The target is RelE, the toxin of the bacterial RelE–RelB toxin–antitoxin system, and the binder is a nanobody of 118 residues. The site on RelE combines a helix near the C terminus with strand, loop and helix residues near the N terminus.

The target sequence: MITVAETGTFQRKANQLLSEEEKSDLIAYLSENPQSGVLIQNTGGIRKLRWARSGGGKSGGVRVICYFHSEIMPLYLLTVFGKNEKANISMKEKQVLSRLVKELVSFWS

The starting nanobody: QVQLQESGGGLVQAGGSLRLSCAGSGRISRFDAMAWFRQAPGKEREFVSSINWLIESKVYRDSVKGRFTIARDNAANAVYLQMNSLKPEDTAVYYCAAYRYDSGKNYWGQGTQVTVSS

This is the structural model for those sequences.
Amino acid sequence: MITVAETGTFQRKANQLLSEEEKSDLIAYLSENPQSGVLIQNTGGIRKLRWARSGGGKSGGVRVICYFHSEIMPLYLLTVFGKNEKANISMKEKQVLSRLVKELVSFWS
Amino acid sequence: QVQLQESGGGLVQAGGSLRLSCAGSGRISRFDAMAWFRQAPGKEREFVSSINWLIESKVYRDSVKGRFTIARDNAANAVYLQMNSLKPEDTAVYYCAAYRYDSGKNYWGQGTQVTVSS
């Protein structure tokens, strides 16, 4: 079981999109399954995880953008967005987040 | 090389509190992240807590969550670790570390001893 860390960006968006219970469930799941989701190409290992919200009939779940390098550092929750908001992160977002995760690995190494 | 200095360690009874402080030879605002690690005799160094103000993230080792609080005080030019409800297993040398993204390097202090008696 690994430590899960939230960025300020993730926290602000998750407060709008998820209940506290849903966020707690997501964090518990990722702490035990850190390689969940699909790799986003050309990001150095950033993953997109589909996460269902309870209460069926809603306009889909959320997409969680996270980064897991190894057990030397926490799994980082970088951002989250609703399915209806957008399909994927943009190329500009990929570039910004890729740079960030390289710096996070350096900090923990 | 940047010099970091820990202070505030000592001997305390179980259930007690200590506050560790970490200050640099210059302004700590030039660092992007700072962290506390600890090492008990015969054990490997382990992560305790970190604060990264560039991404607004605080992280705690599970065993100290709810008992320890990390915070930056720019006016005091220090990062501190408030340690409450101390247990004998918290006994260790505590190290401060700091990181600057532009240098890509971690900088370490010399450590401060924390001893928790039962």

Residues are numbered sequentially along each chain, with no antibody numbering scheme. All structures and outcomes here are computed predictions for the interface, and none is measured.

At the start, the nanobody's Ala33 (CDR1), Phe47 (framework) and Ser50 (CDR2) gather around the target's Phe107 and Trp108. CDR2 residues 55 to 59 lie along the N-terminal part of the site, while CDR3 meets the target's Glu103, Ser106 and Phe107. Each candidate is built on the baseline, meaning the best design so far, and compared with it. Mutated positions always belong to the nanobody.

Carrying p.Asn52Ile/p.Glu56Trp/p.Val59Leu/p.Tyr101Ser, the nanobody is probably a far weaker binder than the baseline. The complex cannot be modelled reliably, so only the old contacts offer clues. Glu56 in CDR2 forms a salt bridge with the target's Arg12, which a bulky, uncharged tryptophan cannot maintain. That is a plausible cost, but the other mutations may contribute too.

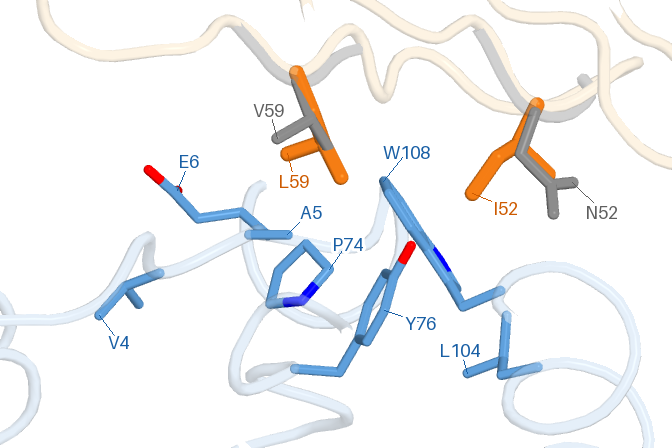
p.Val59Leu and p.Asn52Ile laid onto the earlier pose near target Pro74, Tyr76 and Leu104, with old side chains gray, new ones orange and target residues blue. In every panel, a dashed line is a polar contact in that particular model; the description keeps to bonds found in a majority of the models.

After p.Ser50Glu/p.Ser57Ile/p.Tyr99Asn/p.Tyr101Ser, the nanobody is predicted to hold the target far more loosely than the baseline does. Again no dependable pose emerges. The mutations put a charge where Ser50 meets the target's Phe107 and Trp108, remove the hydroxyl of Ser57, which bonds to the backbone of target Glu6, and strip CDR3 of both rings facing target Glu103. Their effects cannot be separated.

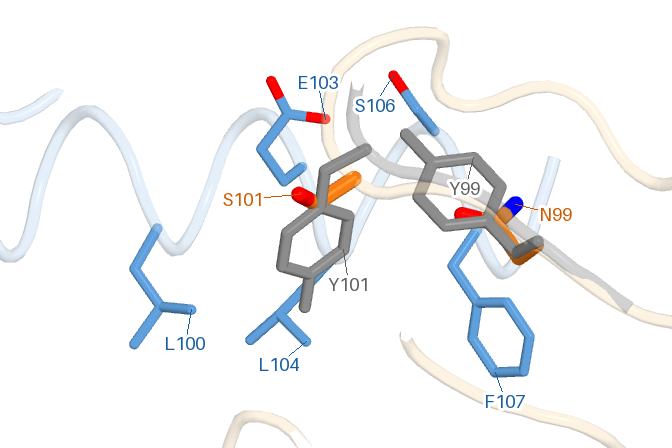
p.Tyr99Asn and p.Tyr101Ser laid onto the earlier pose beside target Glu103, Ser106 and Phe107.

Under p.Tyr99Phe, predicted affinity falls steeply. In the baseline, this CDR3 tyrosine hydrogen-bonds to the target's Glu103 and rests against Ser106 and Phe107, whereas the candidate has no trustworthy placement. Phenylalanine lacks only the hydroxyl, which suggests that this polar tip helps anchor the loop.

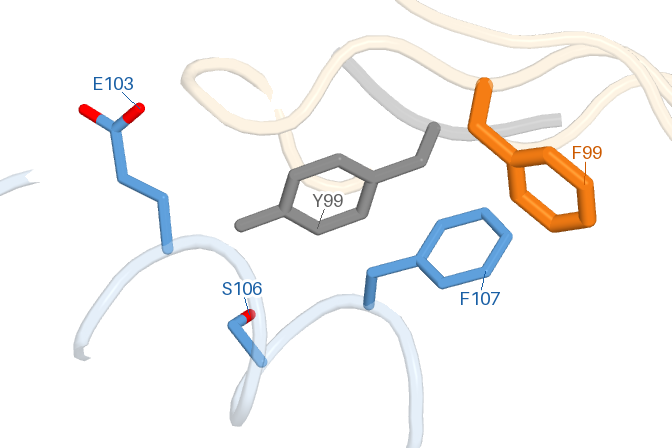
p.Tyr99Phe with target Glu103, Ser106 and Phe107.

Compared with the baseline, p.Tyr101Ser is predicted to bind better. Tyr101 in CDR3 leans on the target's Glu103, while serine only grazes it, and the nanobody's Ala35 now reaches target Phe107. Removing a large ring may let the nanobody settle more closely on the helix. This candidate becomes the baseline, even though the same mutation appears in both earlier combinations: a group's outcome says little about any one member.

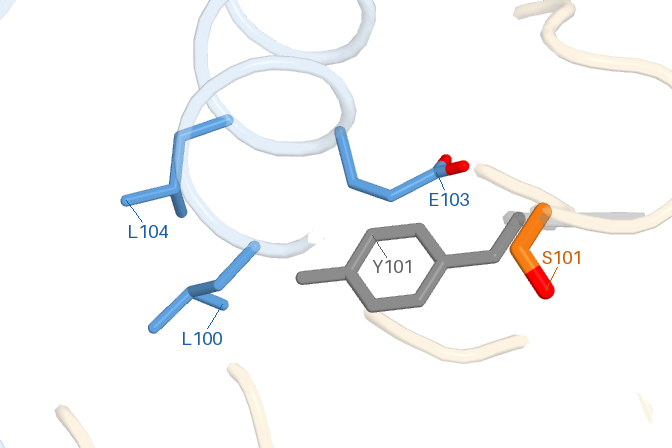
p.Tyr101Ser with target Leu100, Glu103 and Leu104.

The combination p.Ser50Asp/p.Ser101Glu/p.Gly104His/p.Asn106Asp probably makes a much worse binder. With no reliable pose, any explanation is tentative. Asp50 would bring a charge to the target's aromatic pair, and Glu101 could repel target Glu103. In CDR3, histidine adds bulk near target Ser106, and Asp106 lacks the amide with which Asn106 can donate hydrogen bonds to the backbone of target Ser106 and Phe107.

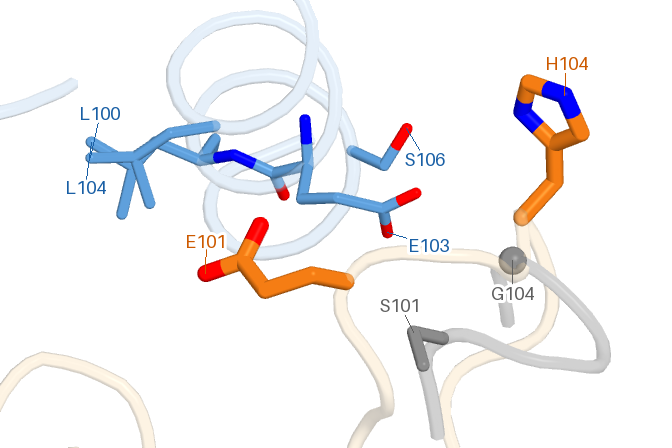
p.Ser101Glu and p.Gly104His laid onto the earlier pose near target Glu103 and Ser106.

The expected consequence of p.Phe31Tyr/p.Ile55Leu/p.Tyr99Phe/p.Asn106Phe is greatly weakened binding. Its contacts cannot be established. Phe31 in CDR1 has no steady partner to lose, but Ile55 sits against the target's Thr7, Tyr76 and Leu100, and both CDR3 mutations remove hydrogen-bonding groups. The missing Tyr99 hydroxyl is a suspect, given its earlier effect alone.

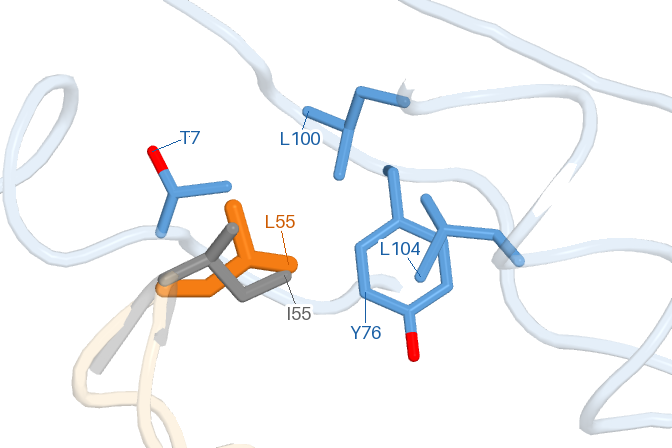
p.Ile55Leu laid onto the earlier pose among target Thr7, Tyr76, Leu100 and Leu104.

Carrying p.Val59Ala/p.Tyr99Ala/p.Gly104Ala/p.Asn106Arg, the nanobody is likely to bind far more weakly than the baseline. The prediction yields no settled arrangement. Alanine shortens Val59, which touches the target's Ala5 and Pro74, and removes both ring and hydroxyl at position 99, while a long, charged arginine replaces Asn106. Lost surface and lost hydrogen bonds could both matter.

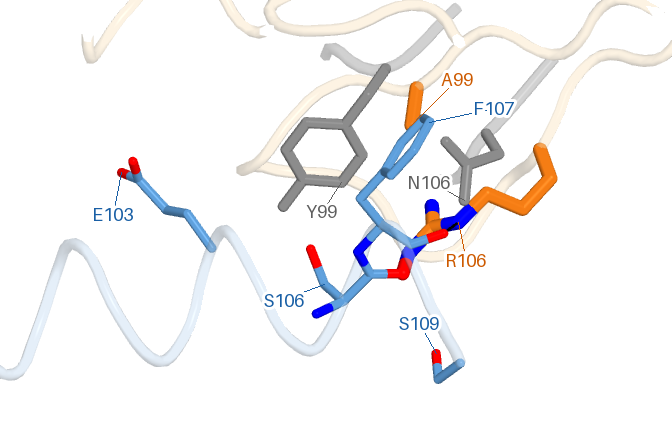
p.Asn106Arg and p.Tyr99Ala with target Glu103, Ser106, Phe107 and Ser109.

After p.Tyr99Phe, now made on the baseline containing Ser101, the modelled hold on the target is looser. This time the contacts can be read. The ring stays against the target's Ser106 and Phe107 but loses both its hydrogen bond and its packing with Glu103. The nanobody's Ala35 also leaves Phe107, and a new contact between its Ile55 and target Leu104 does not appear to compensate. The hydroxyl seems valuable in both backgrounds.

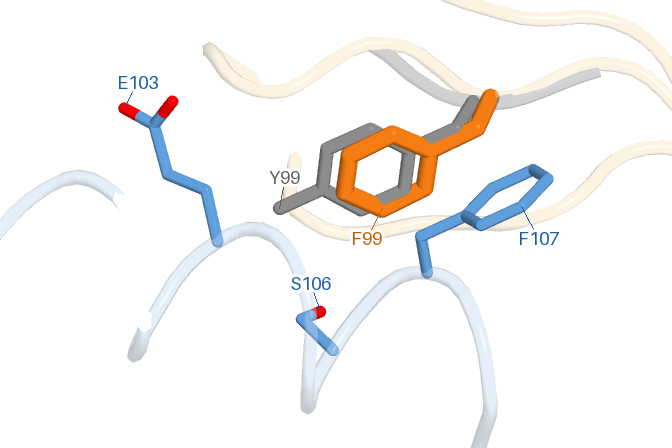
p.Tyr99Phe beside target Glu103, Ser106 and Phe107.

Under p.Ile55Leu, predicted affinity stays about level. Leucine keeps this CDR2 position against the target's Thr7 and Leu100 and preserves the main-chain hydrogen bond to Gly8. It trades Tyr76 for Leu104, while the neighbouring Leu54 of the nanobody picks up target Leu100. This largely hydrophobic patch seems to accept either isomer, and the baseline keeps isoleucine.

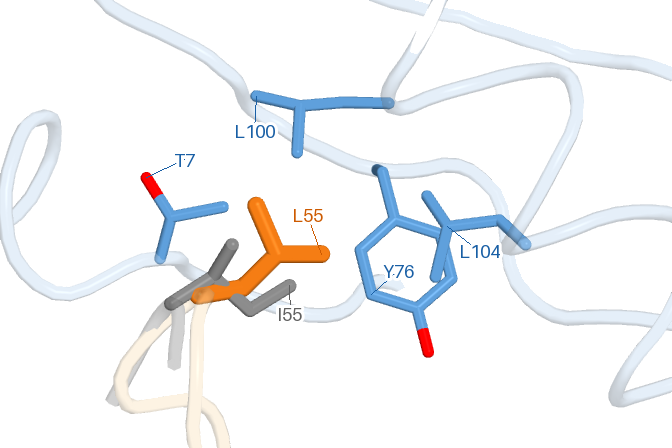
p.Ile55Leu among target Thr7, Tyr76, Leu100 and Leu104.

Set against the baseline, p.Asp32Asn is predicted to bind better. Neither residue at this CDR1 position touches the target steadily, so the contacts do not explain the gain. Removing a negative charge might ease the approach to the target's Glu103, but that is conjecture. Asn32 joins Ser101 in the baseline.

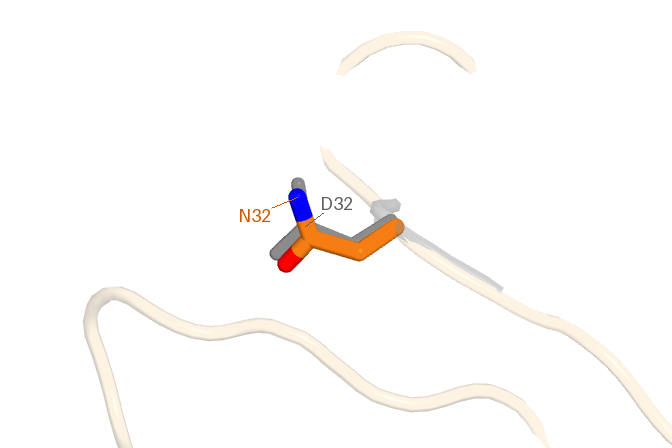
p.Asp32Asn, with no target residue close enough to be drawn.

The mutation p.Asn52His probably makes a worse binder. Asn52 in CDR2 just brushes the target's Leu104, and histidine reaches Glu103 and Leu104 only lightly. Meanwhile the nanobody's Tyr99 switches its hydrogen bond from Glu103 to target Ser106, and its Glu56 loses contact with target Gly8. In this background, the larger ring seems to disturb its neighbours without making a firm interaction of its own.

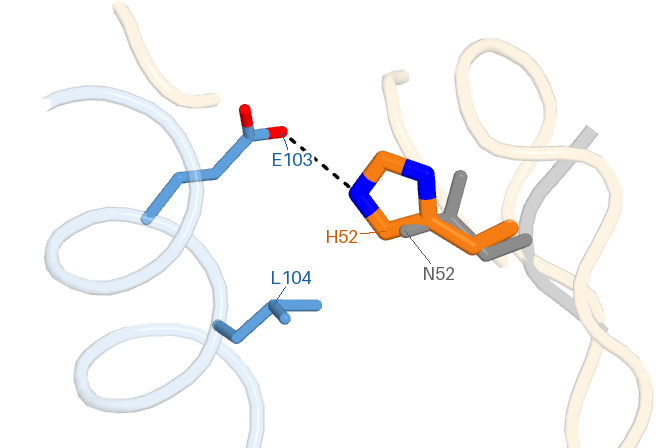
p.Asn52His with target Glu103 and Leu104.

The predicted consequence of p.Ser50Lys is severely weakened binding. Ser50 fits against the target's Phe107 and Trp108, and with lysine no credible pose is found. A long, charged side chain is probably hard to accommodate there. The earlier combinations with glutamate or aspartate at this position agree with that reading, though only lysine is tested alone.

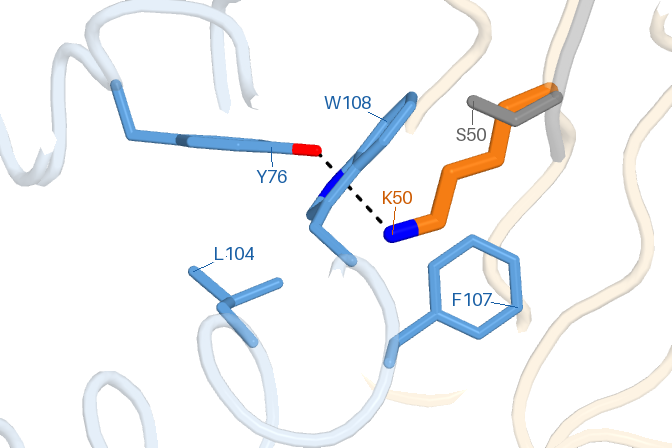
p.Ser50Lys with target Tyr76, Leu104, Phe107 and Trp108.

Carrying p.Val59Thr, the nanobody is probably a weaker binder than the baseline. Threonine retains valine's contact with the target's Pro74 and also touches Ala5, so lost contacts are not the explanation. The side chains have nearly the same shape, but threonine swaps a methyl for a hydroxyl, which may be costly to bury against nonpolar neighbours.

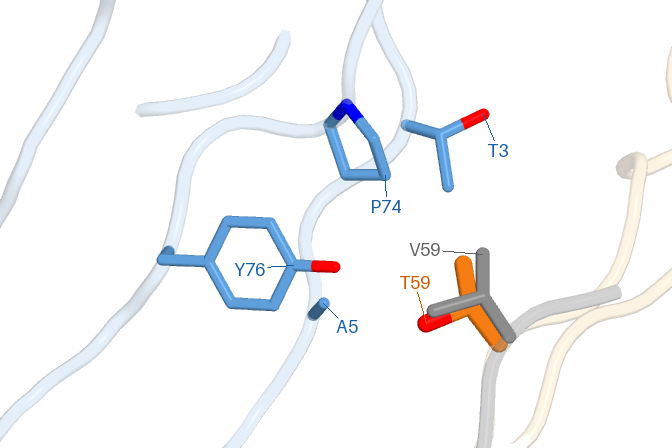
p.Val59Thr with target Thr3, Ala5, Pro74 and Tyr76.

After p.Ala33Ile/p.Asn52His/p.Ile55Leu/p.Asn106Phe, the nanobody is expected to hold the target more tightly than the baseline does. Ile33 and Phe106 offer larger hydrophobic surfaces to the target's Phe107, which the framework's Phe47 now touches too. Leu55 adds target Leu104 to its partners. His52 also lies against Leu104, and both it and the nanobody's Asn32 hydrogen-bond to target Glu103.

There are losses as well. The backbone bonds made by Asn106 disappear, Ser50 leaves target Trp108, and Ser57 gives up its bond to the backbone of target Glu6 while gaining contact with Tyr76. Tyr99 releases Glu103 and bonds to target Ser106. Since His52 alone is unfavorable and Leu55 alone is neutral on earlier baselines, the gain may come from the packing around Phe107 or from cooperation among the mutations. None can be credited individually, and all four enter the baseline.

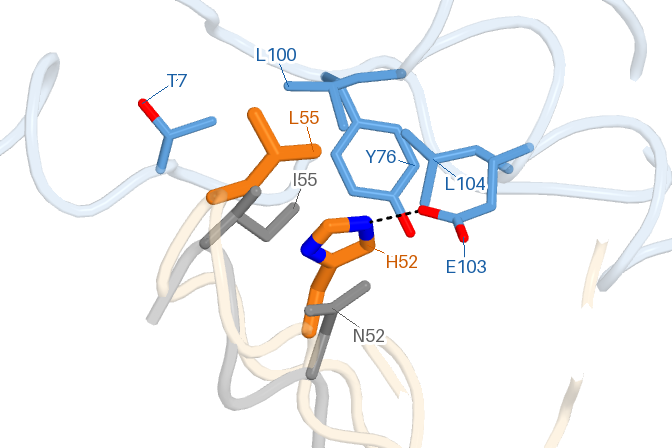
p.Ile55Leu and p.Asn52His with target Thr7, Tyr76, Leu100, Glu103 and Leu104.

Under p.Leu55Lys/p.Val59Met/p.Tyr99Ala/p.Ser101Gly, computed affinity drops sharply. No convincing complex is obtained. Lysine would put a charge beside the target's Leu100 and Leu104, and alanine removes Tyr99's hydrogen bonds to target Ser106. Methionine lengthens a side chain already touching target Pro74, Tyr76 and Trp108, while glycine may loosen CDR3. Any of these could contribute.

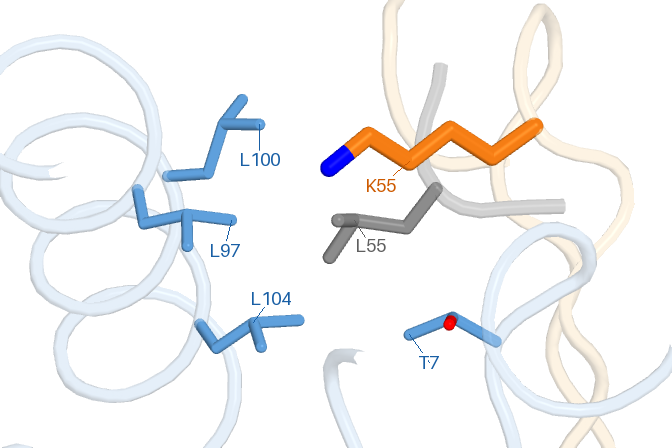
p.Leu55Lys laid onto the earlier pose near target Thr7, Leu97, Leu100 and Leu104.

Relative to the baseline, p.Ile33Gln/p.Ser50Asn/p.Leu55Phe/p.Ser101Gln is predicted to bind far worse. Yet its contacts look richer. Gln33 and Gln101 hydrogen-bond to the target's Glu103, the former through that residue's backbone. Phe55 extends to target Leu78 and Leu97, and Gln33 and Asn50 both still touch Phe107. The contacts do not account for the drop, although crowding, or burying polar amides against an aromatic ring, might.

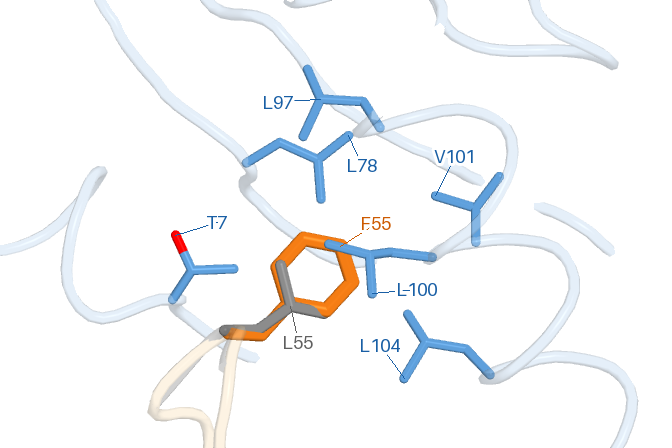
p.Leu55Phe among target Thr7, Leu78, Leu97, Leu100 and Leu104.

The mutation p.Ser57Val is probably a neutral change for binding. In the current baseline, this CDR2 serine touches the target's Tyr76 and has no hydrogen bond to the target left to lose. Valine keeps Tyr76 and adds the target's Ala5, Glu6 and Thr7, but the wider contact brings no evident benefit, so serine stays.

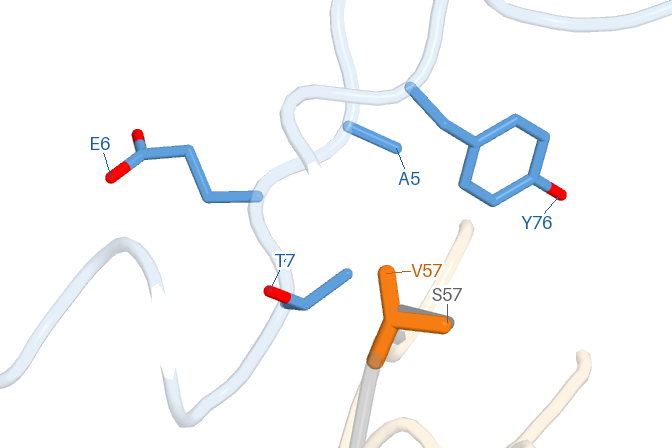
p.Ser57Val with target Ala5, Glu6, Thr7 and Tyr76.

The expected consequence of p.Arg30Ile is essentially preserved binding. Neither side chain at this CDR1 position makes a lasting contact with the target, which plausibly explains why so large a chemical change matters so little. The baseline keeps arginine.

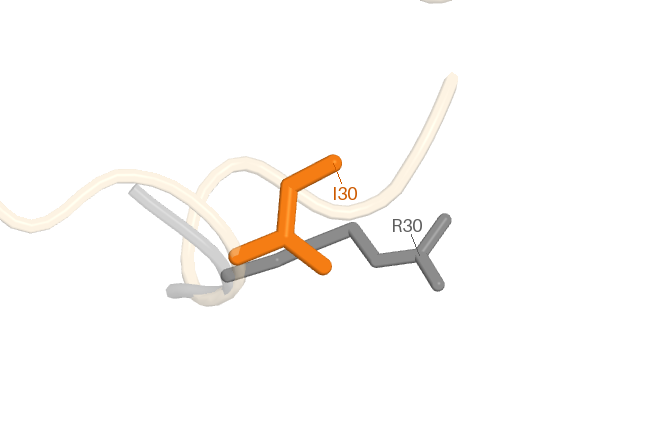
p.Arg30Ile, with no target residue near enough to be drawn.

The best design overall carries p.Asp32Asn/p.Ala33Ile/p.Asn52His/p.Ile55Leu/p.Tyr101Ser/p.Asn106Phe. It is predicted to bind far better than the starting nanobody, and its interface is modelled with confidence.

Its sequence: QVQLQESGGGLVQAGGSLRLSCAGSGRISRFNIMAWFRQAPGKEREFVSSIHWLLESKVYRDSVKGRFTIARDNAANAVYLQMNSLKPEDTAVYYCAAYRSDSGKFYWGQGTQVTVSS

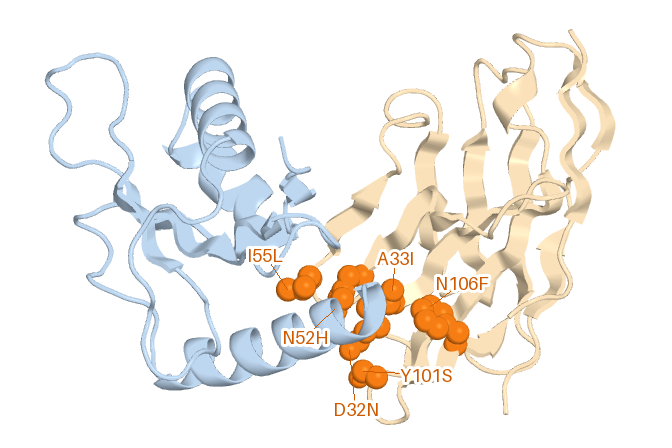
The whole final complex, with the target pale blue, the nanobody pale orange and the side chains that differ from the start as orange spheres.

On this target, the predictions favor a largely hydrophobic enclosure of Phe107, supplied by the nanobody's Ile33, Ala35, Phe47, Tyr99 and Phe106, with a small serine at position 50. The target's Glu103 is best served by hydrogen-bonding partners such as Asn32 and His52, the latter favorable only alongside its companion mutations. Position 101 does better with serine than tyrosine, while position 99 is best left as tyrosine, whose hydroxyl can pair with target Glu103 or Ser106.

Along CDR2, the predictions favor leucine or isoleucine at 55 against the target's Thr7 and Leu100, and nonpolar valine at 59 against Pro74. The best design also retains the main-chain bond from position 55 to target Gly8 and the salt bridge from Glu56 to target Arg12, though neither is tested in isolation. Positions 30 and 57 tolerate the hydrophobic replacements tried alone. The predictions argue against long or charged residues at 50, a hydroxyl at 59, removal of the hydroxyl at 99, and enlarging side chains merely to add contacts.